# Designing a minibinder against a CBS domain-containing protein

The target, a CBS domain-containing protein from Chloroflexota: MKLELVKNWMTHDVITITPETTLPEAHKLMADYRIRRLPVVKNGHLVGIVTRGDIRGAEASDATSLSVWELNYLLSNLKIKEIMTHHPIVISQEANIDEAAQLMLENKISGLPVVDYHGELVGIITESDIFRIVVQAWREVSADNVM

The starting minibinder, 85 residues long: QLRLFEGVVDDPELRARFRRYLEEFNAIMEDFDDDDDDDINARFGAIGMTRSEFAYLAVILFKAHSGQISPETAQEQIRELIERQ

Backbone model:
Amino acid sequence: MKLELVKNWMTHDVITITPETTLPEAHKLMADYRIRRLPVVKNGHLVGIVTRGDIRGAEASDATSLSVWELNYLLSNLKIKEIMTHHPIVISQEANIDEAAQLMLENKISGLPVVDYHGELVGIITESDIFRIVVQAWREVSADNVM
Amino acid sequence: QLRLFEGVVDDPELRARFRRYLEEFNAIMEDFDDDDDDDINARFGAIGMTRSEFAYLAVILFKAHSGQISPETAQEQIRELIERQ
Repeated sequence: MKLELVKNWMTHDVITITPETTLPEAHKLMADYRIRRLPVVKNGHLVGIVTRGDIRGAEASDATSLSVWELNYLLSNLKIKEIMTHHPIVISQEANIDEAAQLMLENKISGLPVVDYHGELVGIITESDIFRIVVQAWREVSADNVM
Repeated sequence: QLRLFEGVVDDPELRARFRRYLEEFNAIMEDFDDDDDDDINARFGAIGMTRSEFAYLAVILFKAHSGQISPETAQEQIRELIERQ
């Protein structure tokens, strides 16, 4: 078994939204499931990704310039397609985890949608997943080597 | 089980510094779900290794594990990274 493959470390049960999902709906999903990013899927295809930072940035920007009524109206009607990252950087589930870590480092992003060879979303891998792999491996070395 | 550190952390001084970083990092990761990226980056500053530096460390370990670089090369690169602290 090739333990270094993305599919062996990714989160498989990915919660997704659509481009027509509203900002408040996406924000609630992130809070309810304690997640920081949502892949955006349309007609079975990955079309974007939105982060909690993207949502908070959009909320804060509008809040400083608008009346309460204007803000409420805009947020209630704001669609994720308007704030999401279009054409997100993705990784194959068959890729090596070093490639995932490199992409996140180079592009200054903390999570990658994972796709199969058809381009269908099959998971998500994050910087925290990468870091937990390193910590787990270190614990095993430390248990073998009394220091 | 990934043997990421095989042949890479043979130097006792390097190993001791790794233990310190990883123990502090594990404590940070316990709070990771609640915070935005800016807050997490401030927490990394307290341990003397930035989030990006730790990500780079992970890349080195994974490349050594896959045979893309030798364990000796990996240890040298890690030492250089840590000595810049």

The site is mostly helical. Binder helices 1 and 3 cover a hydrophobic strip formed by target Phe131, Val134, Val135 and Trp138, and helix 3 also reaches target Ala101, Gln102 and Leu105. Charged target residues, including Arg36, Asp98, Glu127 and Arg139, border this surface.

All structures and effects here are computed, not measured, with each effect resting on how a structure prediction model rates the interface. Each candidate is made from and compared with the incumbent, the best design so far.

## Val59Ala

What happens when a valine in binder helix 3 shrinks to alanine? The modelled interaction gets much weaker. Binder Val59 rests against target Ala101 and Gln102, whereas the candidate cannot be placed reliably on the target. Removing two methyl groups probably leaves a gap beneath the helix.

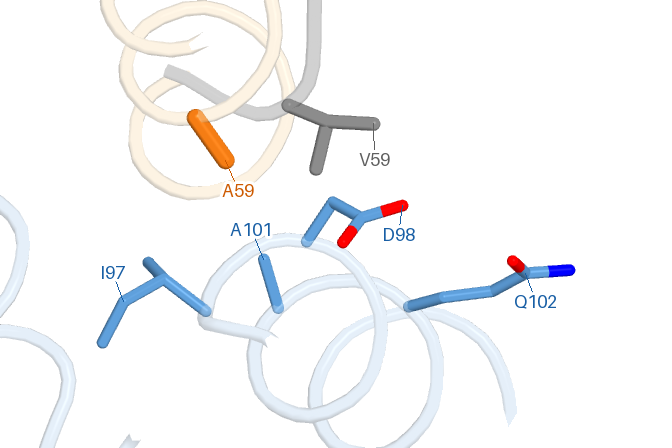
Val59Ala near target Ala101 and Gln102, with the old side chain gray, the new one orange and target residues blue. The close-ups each come from a single predicted structure, whose polar contacts are dashed; the text goes by what most predictions agree on, which may be fewer bonds.

## Ala58Met/Val59Ile

How do larger side chains fare at adjacent positions in helix 3? The pair is predicted to destabilize the complex. Binder Ala58 only grazes target Ile130 and Val134, while Met58 lies against Val134 and Trp138. Binder residue 59 leaves target Ala101 and Gln102 for Leu3 and Asp98. The binder sits differently, perhaps because the original arrangement cannot hold the added bulk.

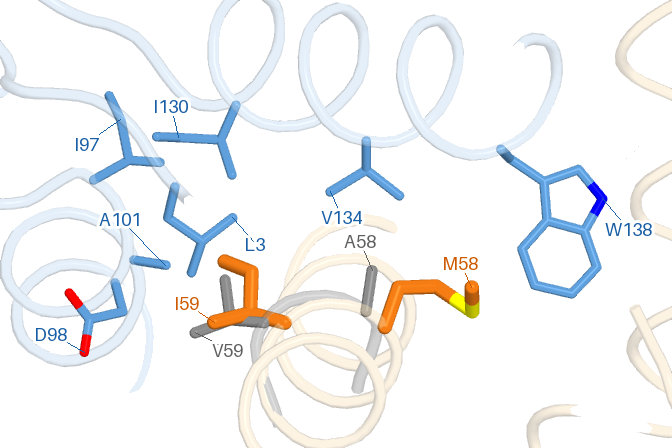
Ala58Met/Val59Ile near target Leu3, Asp98, Val134 and Trp138, with the old binder overlaid on the new pose.

## Phe32Tyr/Ser66Tyr

What does a tyrosine in each of helices 1 and 3 do? Predicted binding weakens. In the incumbent, binder Phe32 meets target Ser128 and binder Ser66 has no consistent partner. The candidate's placement is too uncertain to show whether the added hydroxyl at 32, the added ring at 66 or both are responsible.

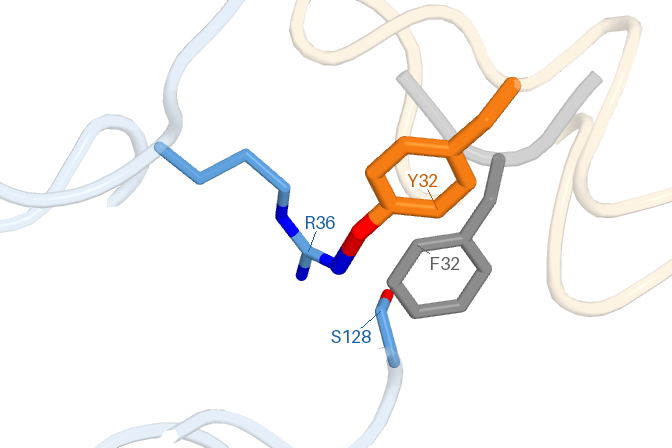
Phe32Tyr beside target Arg36 and Ser128.

## Asp35Leu

What if an aspartate in the loop after helix 1 becomes leucine? The modelled interaction gets stronger, and this candidate becomes the incumbent. The backbone hydrogen bond from binder residue 35 switches from target Arg52 to Arg36. Binder Asp33 gains a salt bridge to target Arg132, while binder Phe44 loses contact with target Phe131. Since leucine shows no packing of its own, the benefit may come from letting this very acidic stretch settle differently.

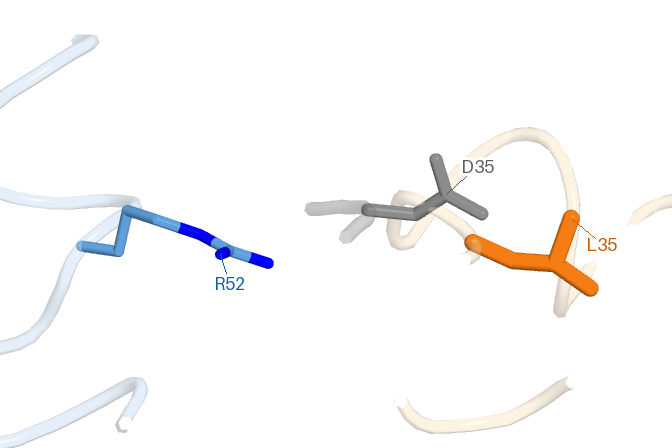
Asp35Leu with target Arg52.

## Gln1Leu

Does leucine at the binder's N-terminus make a difference? It is predicted to destabilize the complex greatly. Binder Gln1 brushes target Leu3 and Glu140, and Leu1 has similarly faint contact with target Trp138. These marginal contacts do not explain so large a loss.

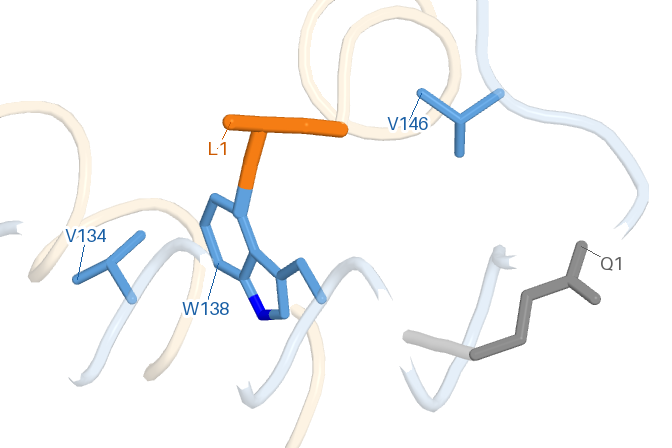
Gln1Leu with target Val134, Trp138 and Val146, the old binder superimposed on the new pose.

## Phe32Trp

How does a larger aromatic ring late in helix 1 affect things? Tryptophan is predicted to stabilize the complex and is carried forward. Like the incumbent's phenylalanine, it sits against target Ser128 and Phe131 and makes a backbone hydrogen bond to target Arg36. Its broader ring plausibly covers the same patch more fully. Elsewhere, binder Glu6 gains a salt bridge to target Lys2.

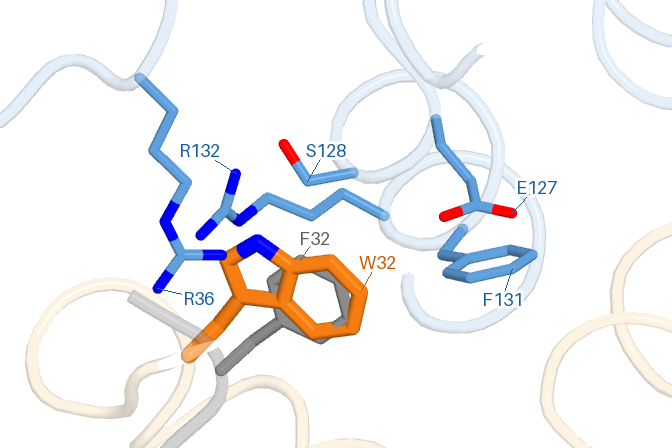
Phe32Trp among target Arg36, Ser128, Phe131 and Arg132.

## Arg15Met

What comes of trading an arginine in helix 1 for uncharged methionine? The modelled interaction is essentially unchanged, so the incumbent stays. Neither side chain keeps a consistent hold on the target in this comparison, which may be why the charge matters little.

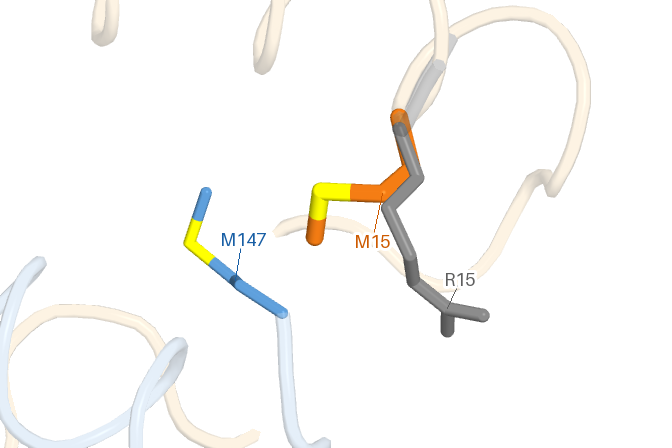
Arg15Met with target Met147.

## Asn26Ala/Gln68Lys

What follows from trimming a helix 1 side chain and adding a positive charge after helix 3? Predicted binding strengthens, and both mutations join the incumbent. Binder Ala26 keeps the contact with target Val135 but gives up asparagine's hydrogen bond to target Arg139, which now forms a salt bridge with binder Glu30. Where binder Gln68 hydrogen-bonds to target Asp98, Lys68 forms salt bridges with Asp98 and Glu99.

Other contacts shift too: target Val134 gains binder Phe25 and loses binder Phe54, and binder Glu6 parts from target Lys2. Matching the acidic patch is a plausible source of the gain, but neither mutation is tested alone.

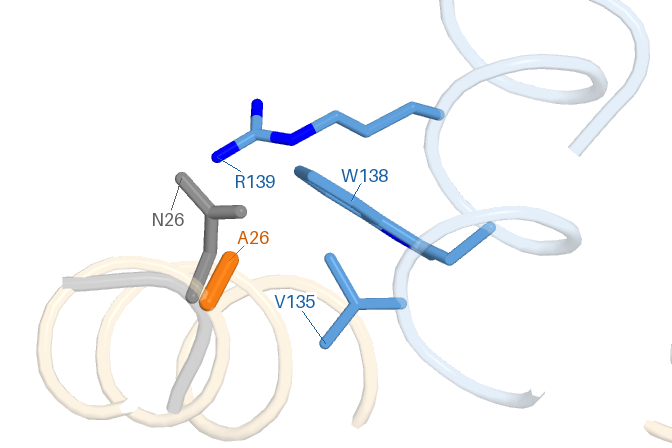
Asn26Ala beside target Val135, Trp138 and Arg139.

## Leu61Gln

What happens when a leucine in helix 3 turns polar? The computed interaction becomes far weaker. Binder Leu61 presses against target Val134, whereas Gln61 finds no lasting partner. Binder Leu4 also loses that valine, although binder Phe62 gains target Ala101. An amide is probably a poor cover for the valine's side chain, which offers no hydrogen bonds to replace those with water.

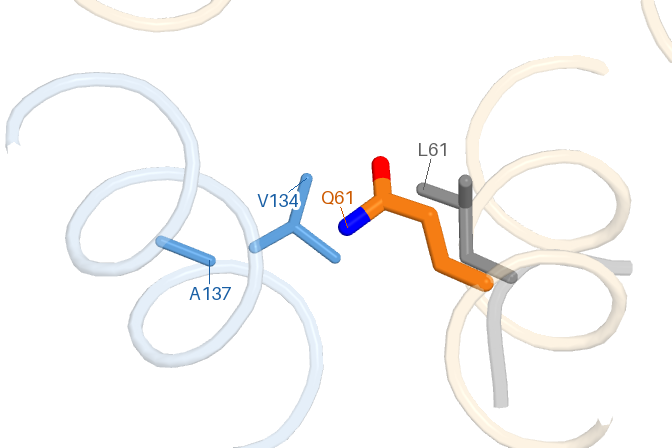
Leu61Gln next to target Val134 and Ala137.

## Gln1Ile/Ala58Leu

How do branched hydrophobic residues fare at the N-terminus and in helix 3? Together they are predicted to destabilize the complex severely. In the incumbent, Gln1 skims target Leu3 and Glu140, and Ala58 skims target Ile130 and Val134. The candidate has no dependable bound arrangement. Crowding at 58 is possible, but Gln1Leu suggests that a hydrophobic first residue could also be costly.

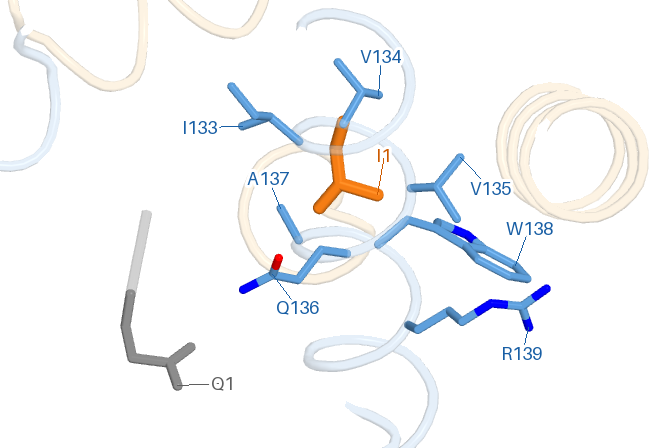
Gln1Ile with target residues Ile133 to Arg139, the candidate overlaid on the earlier design's pose.

## Ala26Ile/Asp34Glu

Does enlarging two side chains in helix 1 matter? Predicted binding stays about level, and neither mutation is kept. Binder Ile26 touches target Val135 as alanine does, and binder Glu34 preserves the salt bridge to target Arg34. Both seem to repeat existing roles, and added packing elsewhere, on target Trp138 and Ala101, brings no clear gain.

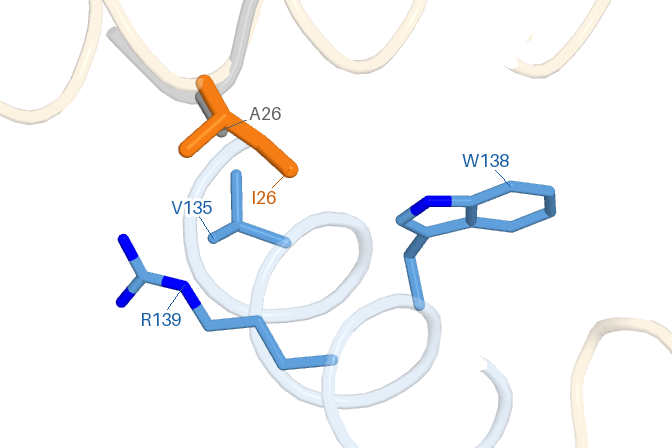
Ala26Ile near target Val135, Trp138 and Arg139.

## Phe18Leu

What if leucine replaces an aromatic ring in helix 1? The modelled interaction hardly changes, and the incumbent remains. Binder Phe18 leans on target Met147, while Leu18 has no persistent contact. Packing against this terminal target residue therefore appears to contribute little.

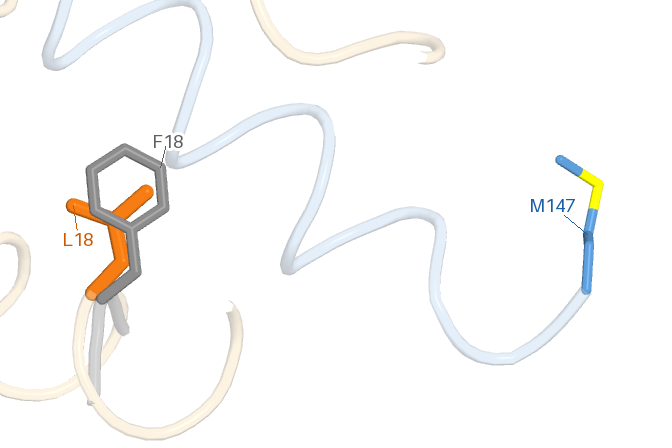
Phe18Leu with target Met147.

## Asp34Glu

What does the longer acid at the end of helix 1 do alone? It leaves the predicted stability much as it is and is not adopted. Binder Asp34's salt bridge to target Arg34 fades to a glancing contact, while binder Phe62 picks up target Ala101. The outcome is similar with the bridge, as in Ala26Ile/Asp34Glu, or without it, suggesting a minor role.

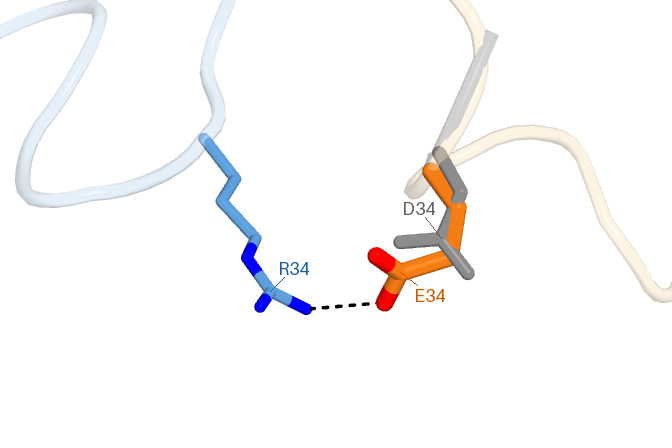
Asp34Glu beside target Arg34.

## Phe18Lys/Ala58Glu

What is the effect of new charges in helices 1 and 3? The modelled interaction weakens sharply. In the incumbent, Phe18 contacts target Met147 and Ala58 lies at the edge of target Ile130 and Val134. No trustworthy placement emerges for the candidate. Burying a carboxylate beside those hydrophobic residues would be costly, though the lysine may contribute too.

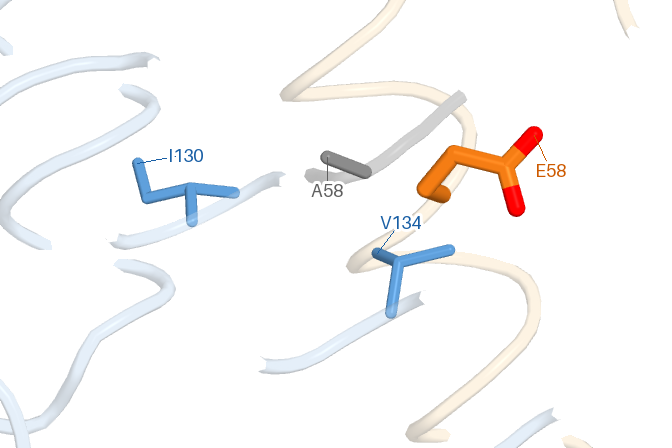
Ala58Glu near target Ile130 and Val134.

## Phe5Tyr

How does the binder's N-terminal loop respond to an added hydroxyl? The predicted effect is neutral, so phenylalanine stays. Binder Tyr5 retains the ring's contacts with target Ala137, Trp138 and Val141 and adds a hydrogen bond to the backbone of target Val134. That bond may only repay the cost of taking the hydroxyl out of water.

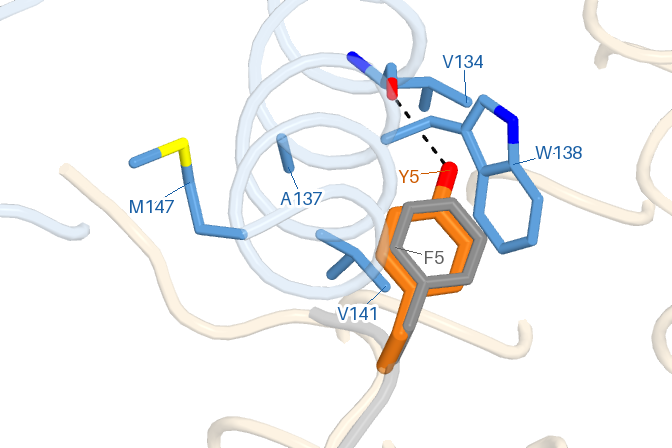
Phe5Tyr among target Val134, Ala137, Trp138 and Val141.

## Met29Leu

What changes when a flexible methionine in helix 1 becomes branched leucine? Computed binding is about the same, and the mutation is left behind. Both side chains contact target Ser128, Phe131, Arg132 and Val135, and Leu29 adds a backbone hydrogen bond to that arginine. Binder Phe25 loses its packing on the hydrophobic strip while binder Phe18, Phe54 and Phe62 gain contacts, so the changes may cancel.

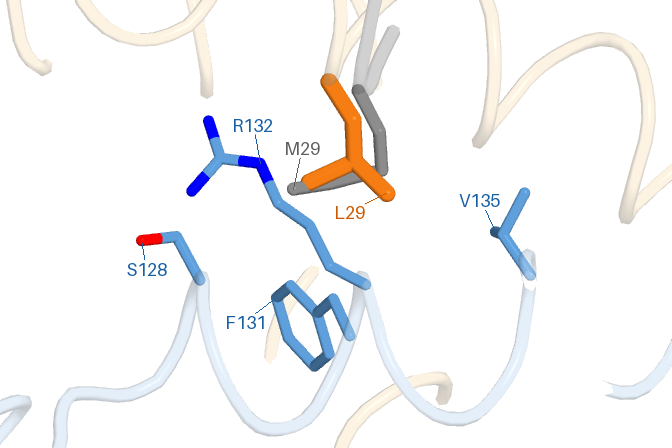
Met29Leu with target Ser128, Phe131, Arg132 and Val135.

## Gln1Lys

What about a lysine at the N-terminus? The modelled interaction holds steady, and the incumbent is retained. Binder Lys1 rests on target Glu140, which glutamine only brushes, but no salt bridge appears. Alongside the leucine and isoleucine candidates, this suggests that the position tolerates polar residues better than hydrophobic ones.

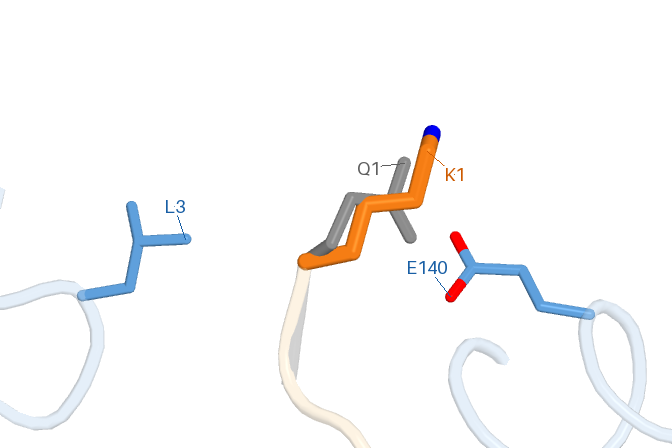
Gln1Lys near target Leu3 and Glu140.

## Leu4Gly/Ala55Phe

What results from removing a side chain in the N-terminal loop and adding a ring to helix 3? The combination is predicted to destabilize the complex. Binder Leu4 covers target Ile133, Val134 and Ala137, contacts that glycine cannot maintain, and nearby binder Phe5 loses target Trp138 and Val141. Binder Ala55 meets only target Phe131, whereas Phe55 also reaches Ala101, Met104, Leu105, Glu127 and Ile130. The loop's losses may outweigh that wider contact, or the ring itself may crowd the interface.

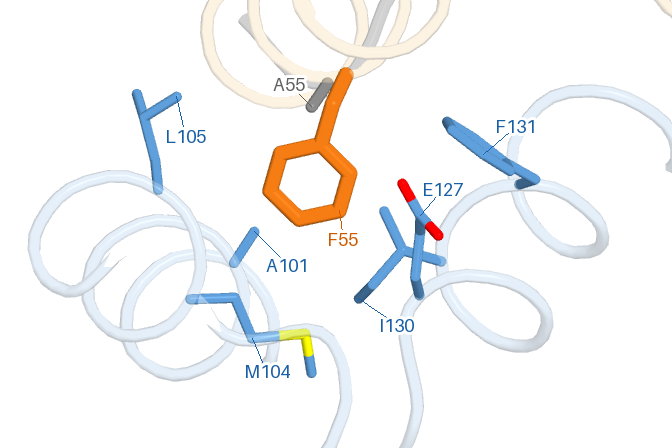
Ala55Phe among target Ala101, Met104, Leu105, Glu127, Ile130 and Phe131.

## Asn26Ala/Phe32Trp/Asp35Leu/Gln68Lys

The best design carries these four mutations. Its modelled interaction is far stronger than the starting design's, and its interface is predicted with confidence.

Its sequence is: QLRLFEGVVDDPELRARFRRYLEEFAAIMEDWDDLDDDDINARFGAIGMTRSEFAYLAVILFKAHSGKISPETAQEQIRELIERQ

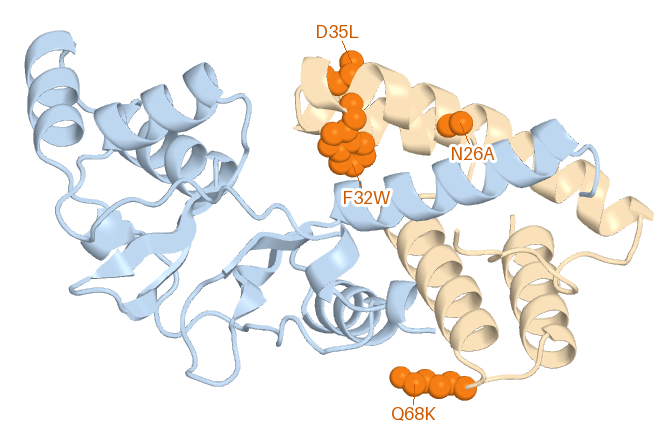
The whole final complex, with the target pale blue, the binder pale orange and side chains that differ from the start as orange spheres.

## What this target wants from a binder

The predictions favor hydrophobic cover from target Phe131 to Trp138, extending to Ala101. The clearest evidence is at binder Val59, where shrinking the side chain is costly, and Leu61, where making it polar is. Binder position 32 favors tryptophan, 29 accepts methionine or leucine, 26 alanine or isoleucine, and 5 phenylalanine or tyrosine. Binder Leu4, Phe25 and Phe62 also line this surface, though their individual contributions are untested.

Around the rim, the favored design pairs binder acids at 30, 33, 34 and 37 with target arginines, and binder Lys68, introduced together with Ala26, with target Asp98 and Glu99. More acid is not always better, since leucine outperforms aspartate at binder position 35. The single mutations tried at binder positions 15, 18 and 34 make little difference.

The predictions argue against a hydrophobic first residue and, more tentatively, against glycine at binder position 4. They also support keeping binder Ala58 small and uncharged, although every replacement there comes with a second mutation. Overall, they favor preserving the close fit of helix 3, and extra contacts alone do not ensure stronger predicted binding.